Scientist: The target is an XRE-family transcriptional regulator from unclassified Clostridium, and the sequence shown may be only one of its domains.
Target sequence: MNESIIKKQVGARIKKYRQINKFTQFKLGELIDINQRQIALIESGKSYPSLSTLLKMTEVFKCNLSDLFADDLQLDEMQLKQKLKDMIENVDYENCKRLYGVIKNFINI
Starting design, an antibody Fv with its VH and VL: VH: EVQLVESGAEVKKPGASVKVSCKASGYTFTKSIMHWVRQAPGQRLEWMGWIKPESGYTKYSQKFQDRVTITRDTSASTAYMELSSLRSEDTAIYYCARGGYYDDDDDDDDTITALTYWGQGTLVTVSS VL: QSALTQPASVSGSPGQSITISCTGTSSNIGGNDFVSWFQQHPGKAPKLMLYDVSKRPSGVSSRFSGSKSGNTASLTISGLQAEDEADYYCSSEDDKGKVVFGGGTKLTVL

Here is the predicted structure of the unmutated complex.
């Protein structure tokens, strides 16, 4: 796996977490003291964030450092299905009911 | 067209404060960073700070952070720079300068982000 | 400040090429590509000539080019003309958005 691919994967994960938190690039930059231009470069894969920057992002996104390096966007179908099965194994009954409703609506069952 | 029009020249005594205004037109004021840069006679350009007009968030030069305050009025499309505790070495031309537009969208296009547009400059003279 | 270092002056004859250097640190020029170059004629506001090391704004002659190696950025002016006589400033931006200018270089066209 080459560095360019890793930069793009990490950048895409950062963008995803920023969007989930409904932050603009400027707002994220204010929260972690990074120039918006630098965040744009990181998210597009043109620049690699420092460890210090990544740690600040995990605090703001309320996630683990490993979540920013997850490569599940690169998984094949079998790997994705296996990960979905693993996720379900640790979900309690109440959240299983909620997940069932979401999945049912998504796949039109 | 983009225009930055600064307030008129000022003469001040040491220890006073000065507030220079920069009225922007020809673009959406809240979509660009506004910088303040000064140049003493015969001297180099010195960056003082910038403001993000949408939020009011600022960055200051270490040299000026204890004496400079940059603000804005978004309804008037105007940025302000106030420098306090003036000294004779603060005699300079003070420029506002706009960076390029930036896209707050997740699918960023390359844009010019450098200081493309400059005000005419405001001469501030500090005389004892 | 950790000022960017430029030569105080450079000179050249019409038609020649000249290069102006701009040396900073790993925290600015060495750390990113946020380098700009400005031309300033006497009594005028600065004019942006290059940004992001080597990009030219619309209306700037292709005679102006830029490069960077390590902590040093360079502005090259080819086919030198009389109107190129001016002061030239580099600037750099760190990853926190703070800006620093170089000391300026007076270009004389002989």
């Amino acid at each position: 796996m080459n560095e360019s691919i890793i930069k793009k994967q990490v950048g895409a994960r950062i963008k995803k977490y920023r969007q989930i938190n409904k932050f603009t690039q400027f707002k994220l930059g204010e929260l972690i003291d990074i120039n918006q231009r630098q965040i744009a470069l990181i998210e597009s894969g043109k620049s690699y964030p420092s460890l210090s920057t990544l740690l600040k992002m995990t605090e703001v996104f309320k996630c683990n450092l490993s979540d920013l390096f997850a490569d599940d966007l690169q998984l094949d179908e079998m790997q994705l299905k296996q990960k979905l099965k693993d996720m379900i194994e640790n979900v309690d009954y109440e959240n299983c009911k909620r997940l069932y409703g979401v999945i049912k609506n998504f796949i039109n069952i | 067209e983009v225009q930055l029009v600064e307030s008129g020249a000022e003469v001040k005594k040491p220890g006073a404060s000065v507030k220079v205004s920069c009225k922007a037109s020809g673009y959406t004021f809240t979509k660009s960073i506004m910088h303040w840069v000064r140049q003493a006679p015969g001297q180099r350009l010195e960056w003082m700070g910038w403001i993000k007009p949408e939020s009011g968030y600022t960055k200051y030069s270490q040299k000026f952070q204890d004496r400079v305050t940059i603000t804005r009025d978004t309804s008037a499309s105007t940025a302000y720079m106030e420098l306090s505790s003036l000294r004779s070495e603060d005699t300079a031309i003070y420029y506002c300068a706009r960076g390029g537009y930036y896209d707050d969208d997740d699918d960023d296009d390359d844009t010019i982000t450098a200081l493309t547009y400059w005000g005419q400059g405001t001469l501030v003279t500090v005389s004892s | 400040q950790s000022a960017l270092t430029q030569p105080a002056s450079v000179s050249g004859s019409p038609g020649q090429s000249i290069t102006i250097s701009c040396t900073g640190t790993s925290s600015n020029i060495g750390g990113n590509d946020f380098v700009s170059w400005f031309q300033q004629h006497p009594g005028k506001a600065p004019k942006l000539m290059l940004y992001d090391v080597s990009k030219r704004p619309s209306g700037v002659s292709s005679r102006f080019s830029g490069s960077k190696s390590g902590n040093t950025a360079s502005l090259t002016i080819s086919g030198l003309q009389a109107e190129d006589e001016a002061d030239y400033y580099c600037s750099s931006e760190d990853d926190k958005g703070k800006v620093v200018f170089g000391g300026g270089t007076k270009l004389t066209v002989l």
Both the complexes and the binding outcomes discussed here are computed from models, not measured.

Scientist: The first mutant pairs VH I112->W in CDR-H3 with VL D95->I in CDR-L3, numbering each chain sequentially. I112 has no steady target contact. D95 shares a backbone-to-backbone H-bond with the target's N35 and packs against its Q38. What happens?

Colleague: The pair is predicted to be helpful, so both changes are carried forward. W112 now packs on target R37, while I95 keeps the N35 bond and Q38 and adds target I34. Larger apolar side chains probably cover more surface here, but the pair can't say which change matters more.

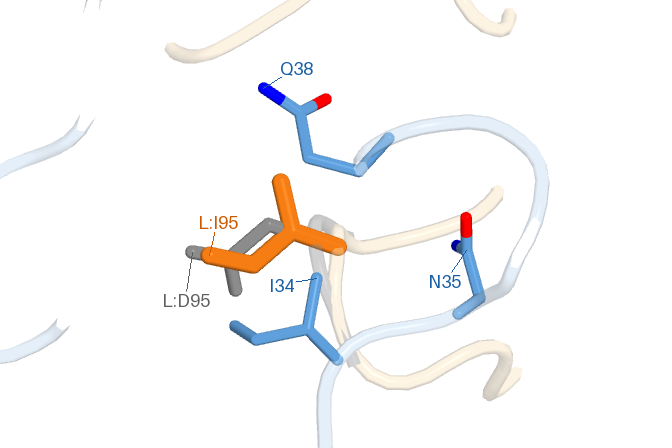
Close-up of VL D95->I with the target's I34, N35 and Q38; the old side chain is gray, the new one orange and the target's residues blue. These views use one predicted model apiece and draw its polar contacts as dashes; the text follows the consensus of the predictions, so the two can differ.

Scientist: Next, VH Y102->I in CDR-H3 comes with VL F34->W in CDR-L1. In the working design Y102 holds nothing steadily, and F34 packs on the target's R37 and L41. Does the pair improve on that?

Colleague: Yes, the modelled interaction gets stronger, and the working design takes up both. W34 reaches target N35 and Q38 as well as R37 and L41, probably because its aromatic surface is wider. I102 makes only light contact with target F26 and Q36, though its neighbour D103 gains a backbone H-bond to Q36. Credit stays shared.

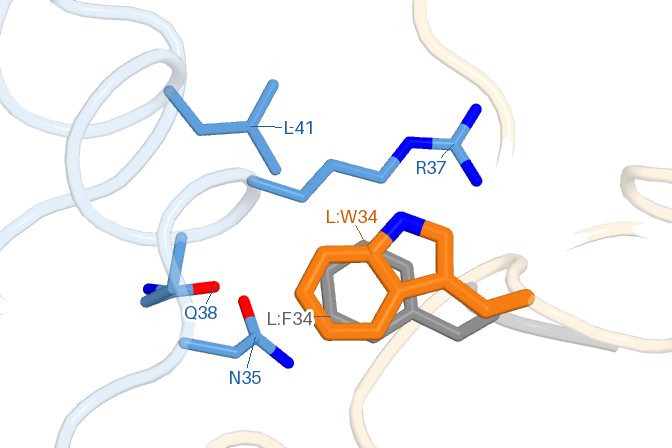
Close-up of VL F34->W with the target's N35, R37, Q38 and L41.

Scientist: Now a single change, VH K52->S in CDR-H2. K52 packs on target F26, and the acidic E30 is nearby. Doesn't losing a positive charge there cost something?

Colleague: Apparently not: the change is predicted to be helpful and is kept. S52 still packs on F26, and VH S55 now H-bonds to E30. The shorter side chain may simply fit better beside F26, though the contacts explain the gain only in part.

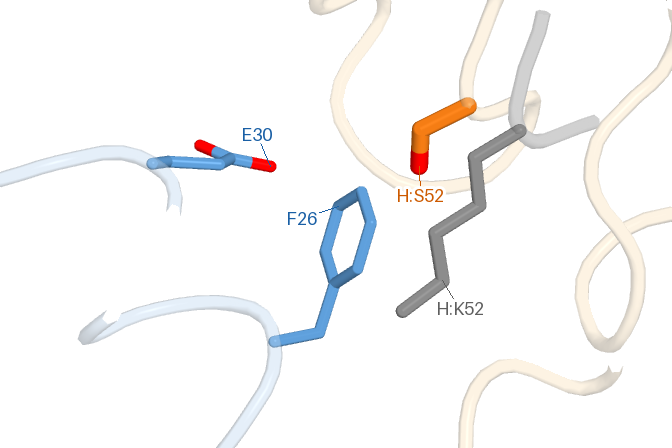
Close-up of VH K52->S with the target's F26 and E30.

Scientist: VL D52->Y in CDR-L2 swaps an acid for an aromatic. D52 forms a salt bridge with target R37. Can tyrosine make up for it?

Colleague: It is predicted to be very harmful, so D52 stays. Y52 finds no steady contact, and the salt bridge is gone. Losing the negative charge opposite R37 is the likely reason. A new backbone H-bond from VL I95 to N35 doesn't compensate.

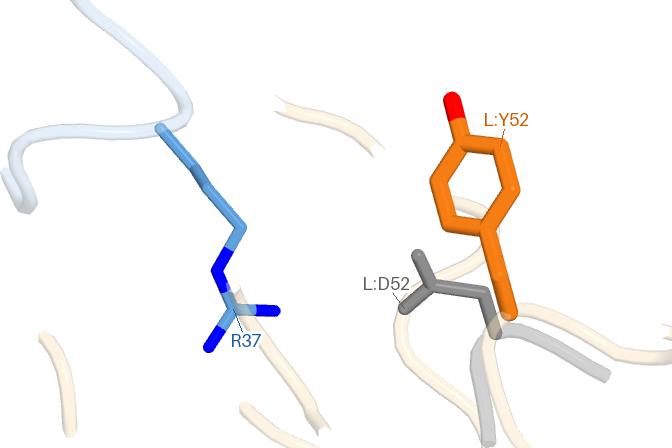
Close-up of VL D52->Y with the target's R37.

Scientist: What about VH I33->L in CDR-H1, where I33 packs on target F26?

Colleague: This one looks harmless, with no real difference in the prediction, and the working design keeps I33. L33 packs on F26 as well, which fits two apolar side chains of similar size.

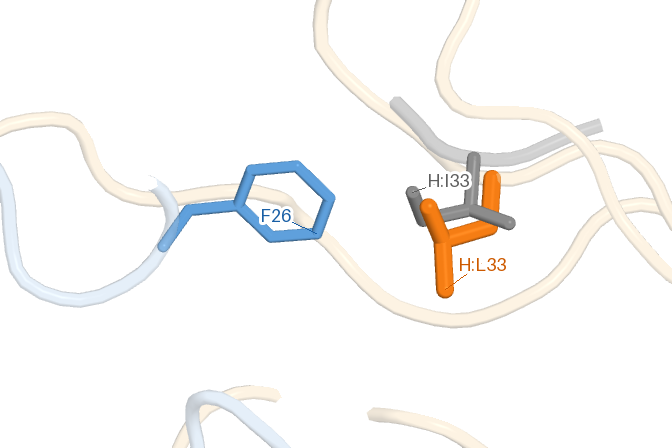
Close-up of VH I33->L with the target's F26.

Scientist: In CDR-L3, VL E93->Q and VL D94->S remove two negative charges together. E93 lightly touches target N35, and D94 gives it a backbone H-bond. Does N35 notice?

Colleague: The mutant is predicted to be harmful and is dropped. Both new residues only brush N35, and the backbone bond from position 94 is lost. That loss may explain the result, but the two changes can't be separated.

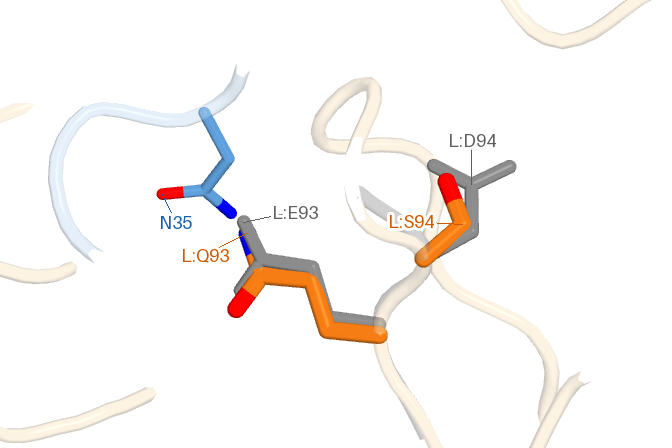
Close-up of VL E93->Q and D94->S with the target's N35.

Scientist: VH D105->K puts a lysine into the acidic run of CDR-H3. D105 has no steady contact with the target. Is there anything to gain?

Colleague: There is: the modelled interaction gets stronger, and K105 joins the working design. Its backbone H-bonds to target Q25, I102 gains a backbone H-bond to Q36, and D104 forms a salt bridge with R18 and a side-chain H-bond to the backbone of Q25. The S55 bond to E30 disappears. A positive charge may ease repulsion among the neighbouring aspartates, letting the loop settle.

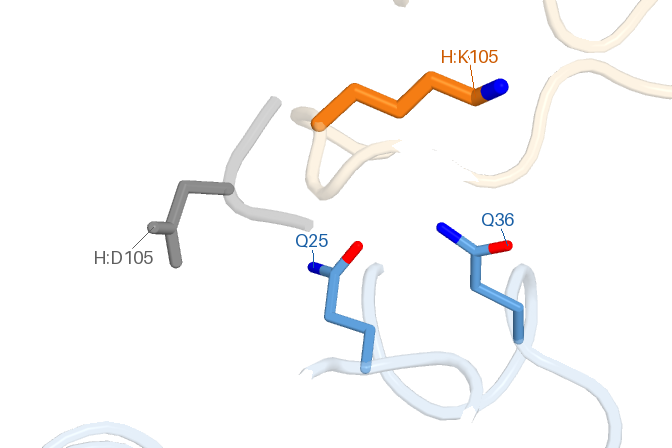
Close-up of VH D105->K with the target's Q25 and Q36, the old binder laid onto the new pose.

Scientist: Then VH D108->N in CDR-H3 is tried with VL E93->L. D108 sits lightly against target K46, and E93 now H-bonds to N35. How does that mutant do?

Colleague: Much worse by prediction, so neither change is kept. N108 packs on target A40, but L93 only grazes N35, since its apolar side chain can't H-bond. The whole pose also shifts, and the backbone bonds from I102 and D103 to Q36 are lost. Which change is to blame stays open.

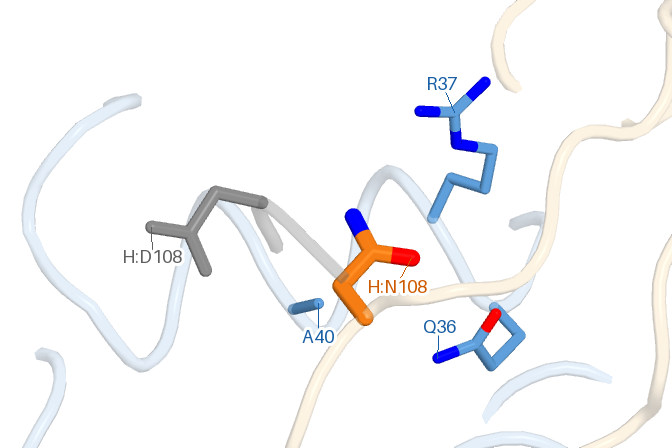
Close-up of VH D108->N with the target's Q36, R37 and A40, the old binder laid onto the new pose.

Scientist: VH S52->W in CDR-H2 comes with VL E93->H. S52 packs on F26, and E93 H-bonds to N35. Would a big aromatic grip F26 better?

Colleague: The prediction says the pair is very harmful, and the working design is unchanged. W52 does pack on F26, but H93 touches N35 and R37 only lightly. The pose shifts again, breaking the backbone bonds to Q36. Tryptophan may be too bulky for the place serine fills, though H93 could share the blame.

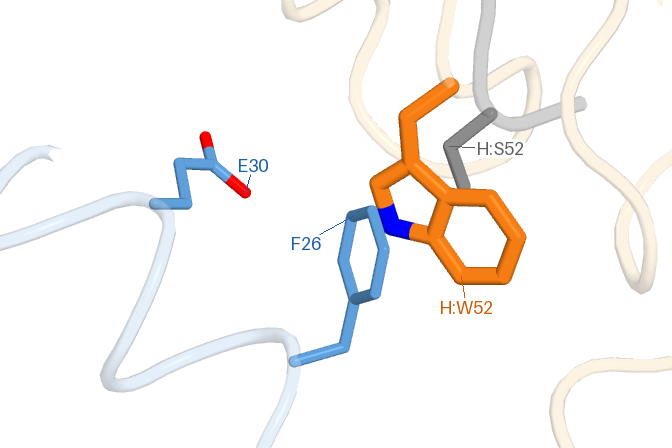
Close-up of VH S52->W with the target's F26 and E30.

Scientist: This mutant takes two tryptophans back out: VH W112->I and VL W34->F. W112 packs on target Q36, R37 and A40; W34 covers N35, R37, Q38 and L41. Are they needed?

Colleague: Together, it seems so. The modelled interaction gets weaker, and both tryptophans stay. I112 touches nothing steadily, and F34 keeps only R37 and L41. Less aromatic surface is the likely cost, with no way to divide it between the two.

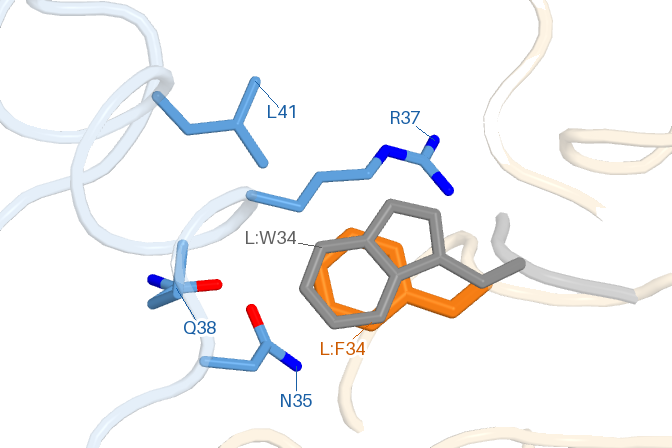
Close-up of VL W34->F with the target's N35, R37, Q38 and L41.

Scientist: VL G97->Y in CDR-L3 turns the smallest residue into a large one. G97 just brushes N35. Do more contacts help?

Colleague: They appear, but the change is still predicted to be harmful, so G97 remains. Y97 packs on target F26 and N35 and H-bonds to the backbone of Q36, while VL K96 stops packing on D33. The contacts don't account for the result; the added bulk may carry a cost they don't show.

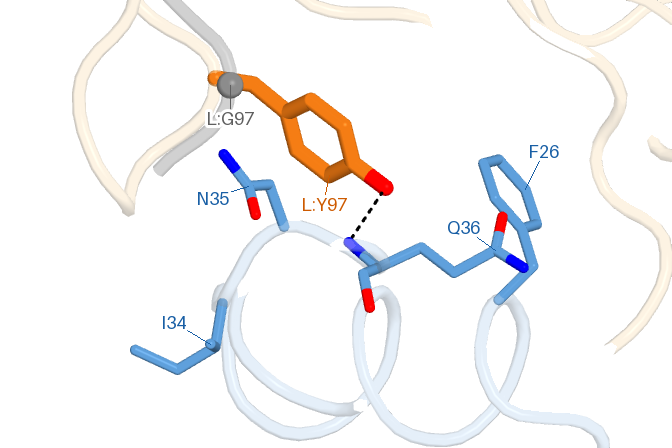
Close-up of VL G97->Y with the target's F26, I34, N35 and Q36.

Scientist: VH I102->Y in CDR-H3 is paired with VL E93->S. I102 packs on F26 and makes a backbone H-bond to Q36; E93 H-bonds to N35. Does tyrosine suit the spot now?

Colleague: Not in this pairing, which is predicted to be very harmful and is rejected. Y102 still packs on F26, but the backbone bonds to Q36 and Q25 from this loop are gone, and S93 barely meets N35. VH D106 gains salt bridges with target K15 and R18, evidently not enough. The larger, more polar tyrosine may unsettle the loop, but S93 is a suspect too.

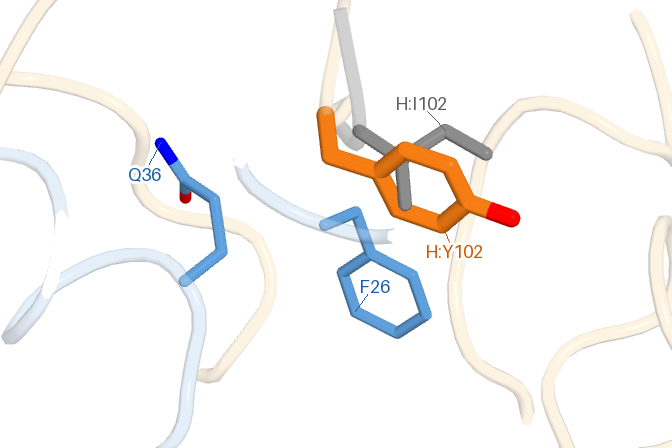
Close-up of VH I102->Y with the target's F26 and Q36.

Scientist: VH T111->N is a polar-for-polar change in CDR-H3. T111 has no steady contact. Does it register at all?

Colleague: Hardly: it is predicted to be harmless, about level with the working design, which keeps T111. N111 makes no steady contact either, so little change is expected.

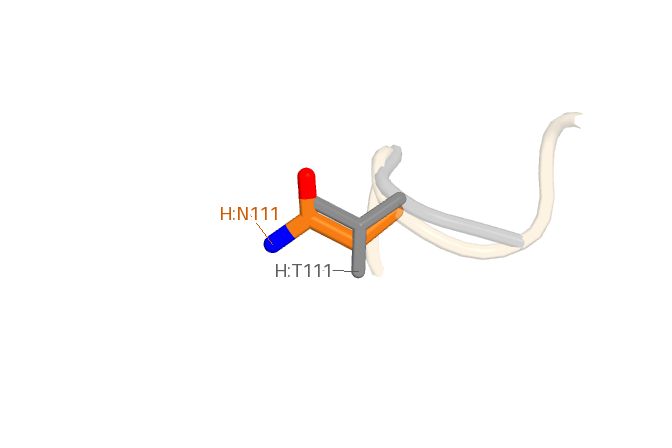
Close-up of VH T111->N; no target residue is close enough to be drawn.

Scientist: Next come VH D108->R and VL W34->P. D108 lies lightly against K46, and W34 packs on N35, R37, Q38 and L41. What does the model make of them?

Colleague: A large loss is predicted, and both are discarded. R108 has no steady contact, and P34 packs only on R37. VH D107 also loses its hold on target A40, L41 and S44. Proline has no aromatic ring to spread over this surface, a likely part of the cause, though R108 may contribute.

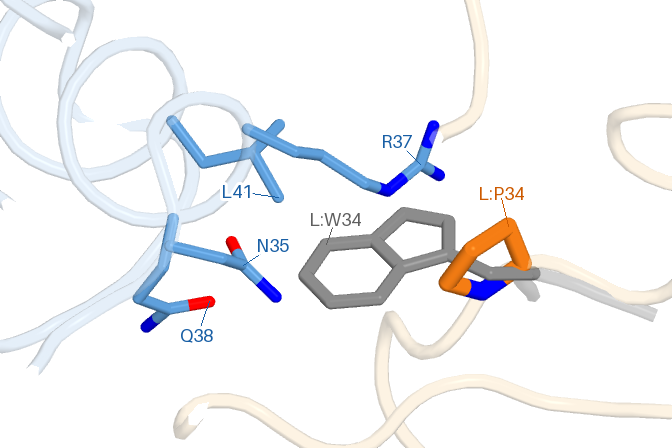
Close-up of VL W34->P with the target's N35, R37, Q38 and L41.

Scientist: VH S52->K restores the original lysine, alongside VH I102->R. Both S52 and I102 pack on F26, and I102 has its backbone bond to Q36. Can two positive charges work here?

Colleague: They are predicted to be very harmful together, so S52 and I102 stay. K52 packs on F26; R102 keeps the backbone bond but loses F26, and D104 lets go of T24 and the backbone of Q25. A charged side chain is probably a poor match for aromatic F26.

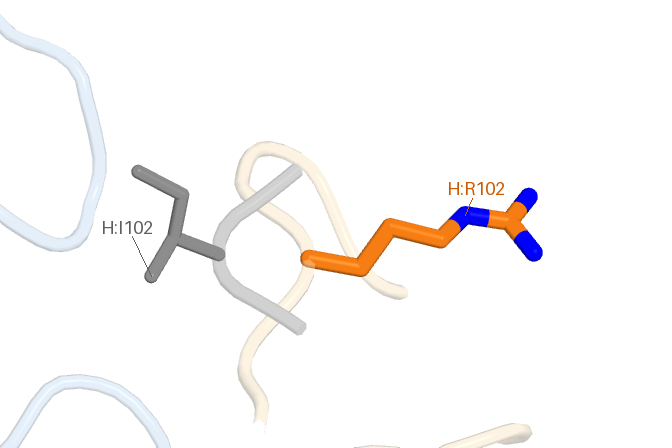
Close-up of VH I102->R, the old binder laid onto the new pose; no target residue is close enough to be drawn.

Scientist: VH D103->H goes with VL D52->E, which keeps the negative charge. D103 makes a backbone H-bond to Q36, and D52 pairs with R37. Is glutamate close enough to aspartate?

Colleague: Not on this evidence: the modelled interaction gets much weaker, and the working design stands. E52 has no steady contact, VL E93 takes over the salt bridge to R37, and H103 only skims T24 and Q36. Glutamate's extra length may misplace the charge, but H103 clouds the verdict.

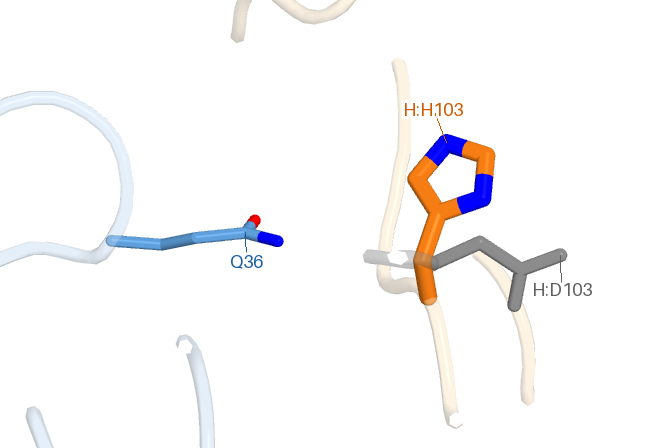
Close-up of VH D103->H with the target's Q36.

Scientist: And VH T113->Q, late in CDR-H3, where T113 has no steady contact?

Colleague: No meaningful difference is predicted, so the change counts as harmless and T113 is retained. Q113 has no steady contact either. D107 gains a backbone H-bond to R37, with no visible benefit.

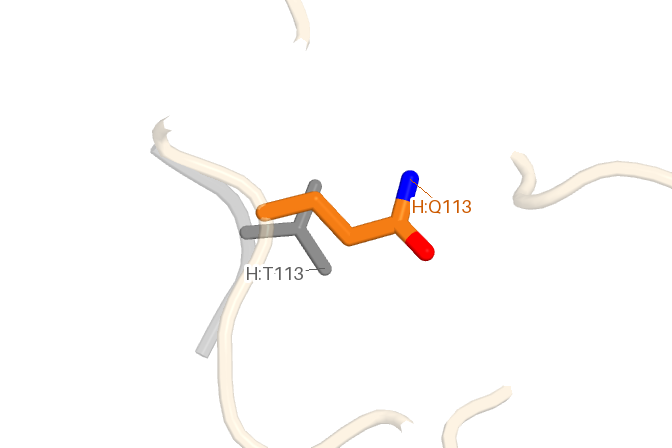
Close-up of VH T113->Q; no target residue is close enough to be drawn.

Scientist: So where does the working design end up?

Colleague: It is the mutant that added K105, the best overall, and its predicted binding is far better than the start's. It carries VH K52->S, Y102->I, D105->K and I112->W, plus VL F34->W and D95->I.
Final design: VH: EVQLVESGAEVKKPGASVKVSCKASGYTFTKSIMHWVRQAPGQRLEWMGWISPESGYTKYSQKFQDRVTITRDTSASTAYMELSSLRSEDTAIYYCARGGYIDDKDDDDDTWTALTYWGQGTLVTVSS VL: QSALTQPASVSGSPGQSITISCTGTSSNIGGNDWVSWFQQHPGKAPKLMLYDVSKRPSGVSSRFSGSKSGNTASLTISGLQAEDEADYYCSSEDIKGKVVFGGGTKLTVL

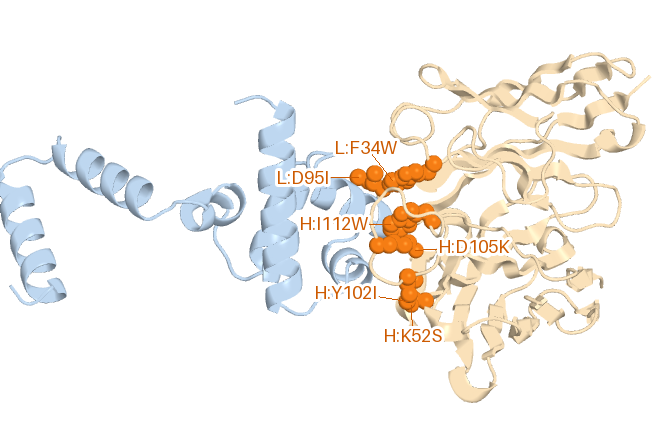
The whole final complex, with the target pale blue, the binder pale orange and the side chains that differ from the start shown as orange spheres.

Scientist: What does this target want from a binder, then?

Colleague: The predictions favor an acid at VL 52 facing R37, specifically aspartate: tyrosine fails alone, and glutamate fails in a pair. They favor wide aromatics at VL 34 and VH 112, over the stretch from N35 to L41, and an apolar residue at VL 95, though those gains all came in pairs.

Around F26, they favor a small residue at VH 52, where serine beats lysine in a clean comparison, and isoleucine at VH 102, where tyrosine and arginine both lose in pairs. VH 33 accepts isoleucine or leucine. K105 helps on its own, alongside loop contacts to Q25, Q36 and R18.

Scientist: And what should a designer avoid?

Colleague: Bulk at VL 97, where the predictions favor glycine. Replacing VL E93 is also risky: every mutant that does so loses, but always with a second change. VH D108 carries the same doubt. VH 111 and 113 tolerate the polar swaps tried. Finally, don't just count contacts: the S55 bond to E30 returns in several losing mutants and is absent from the best design.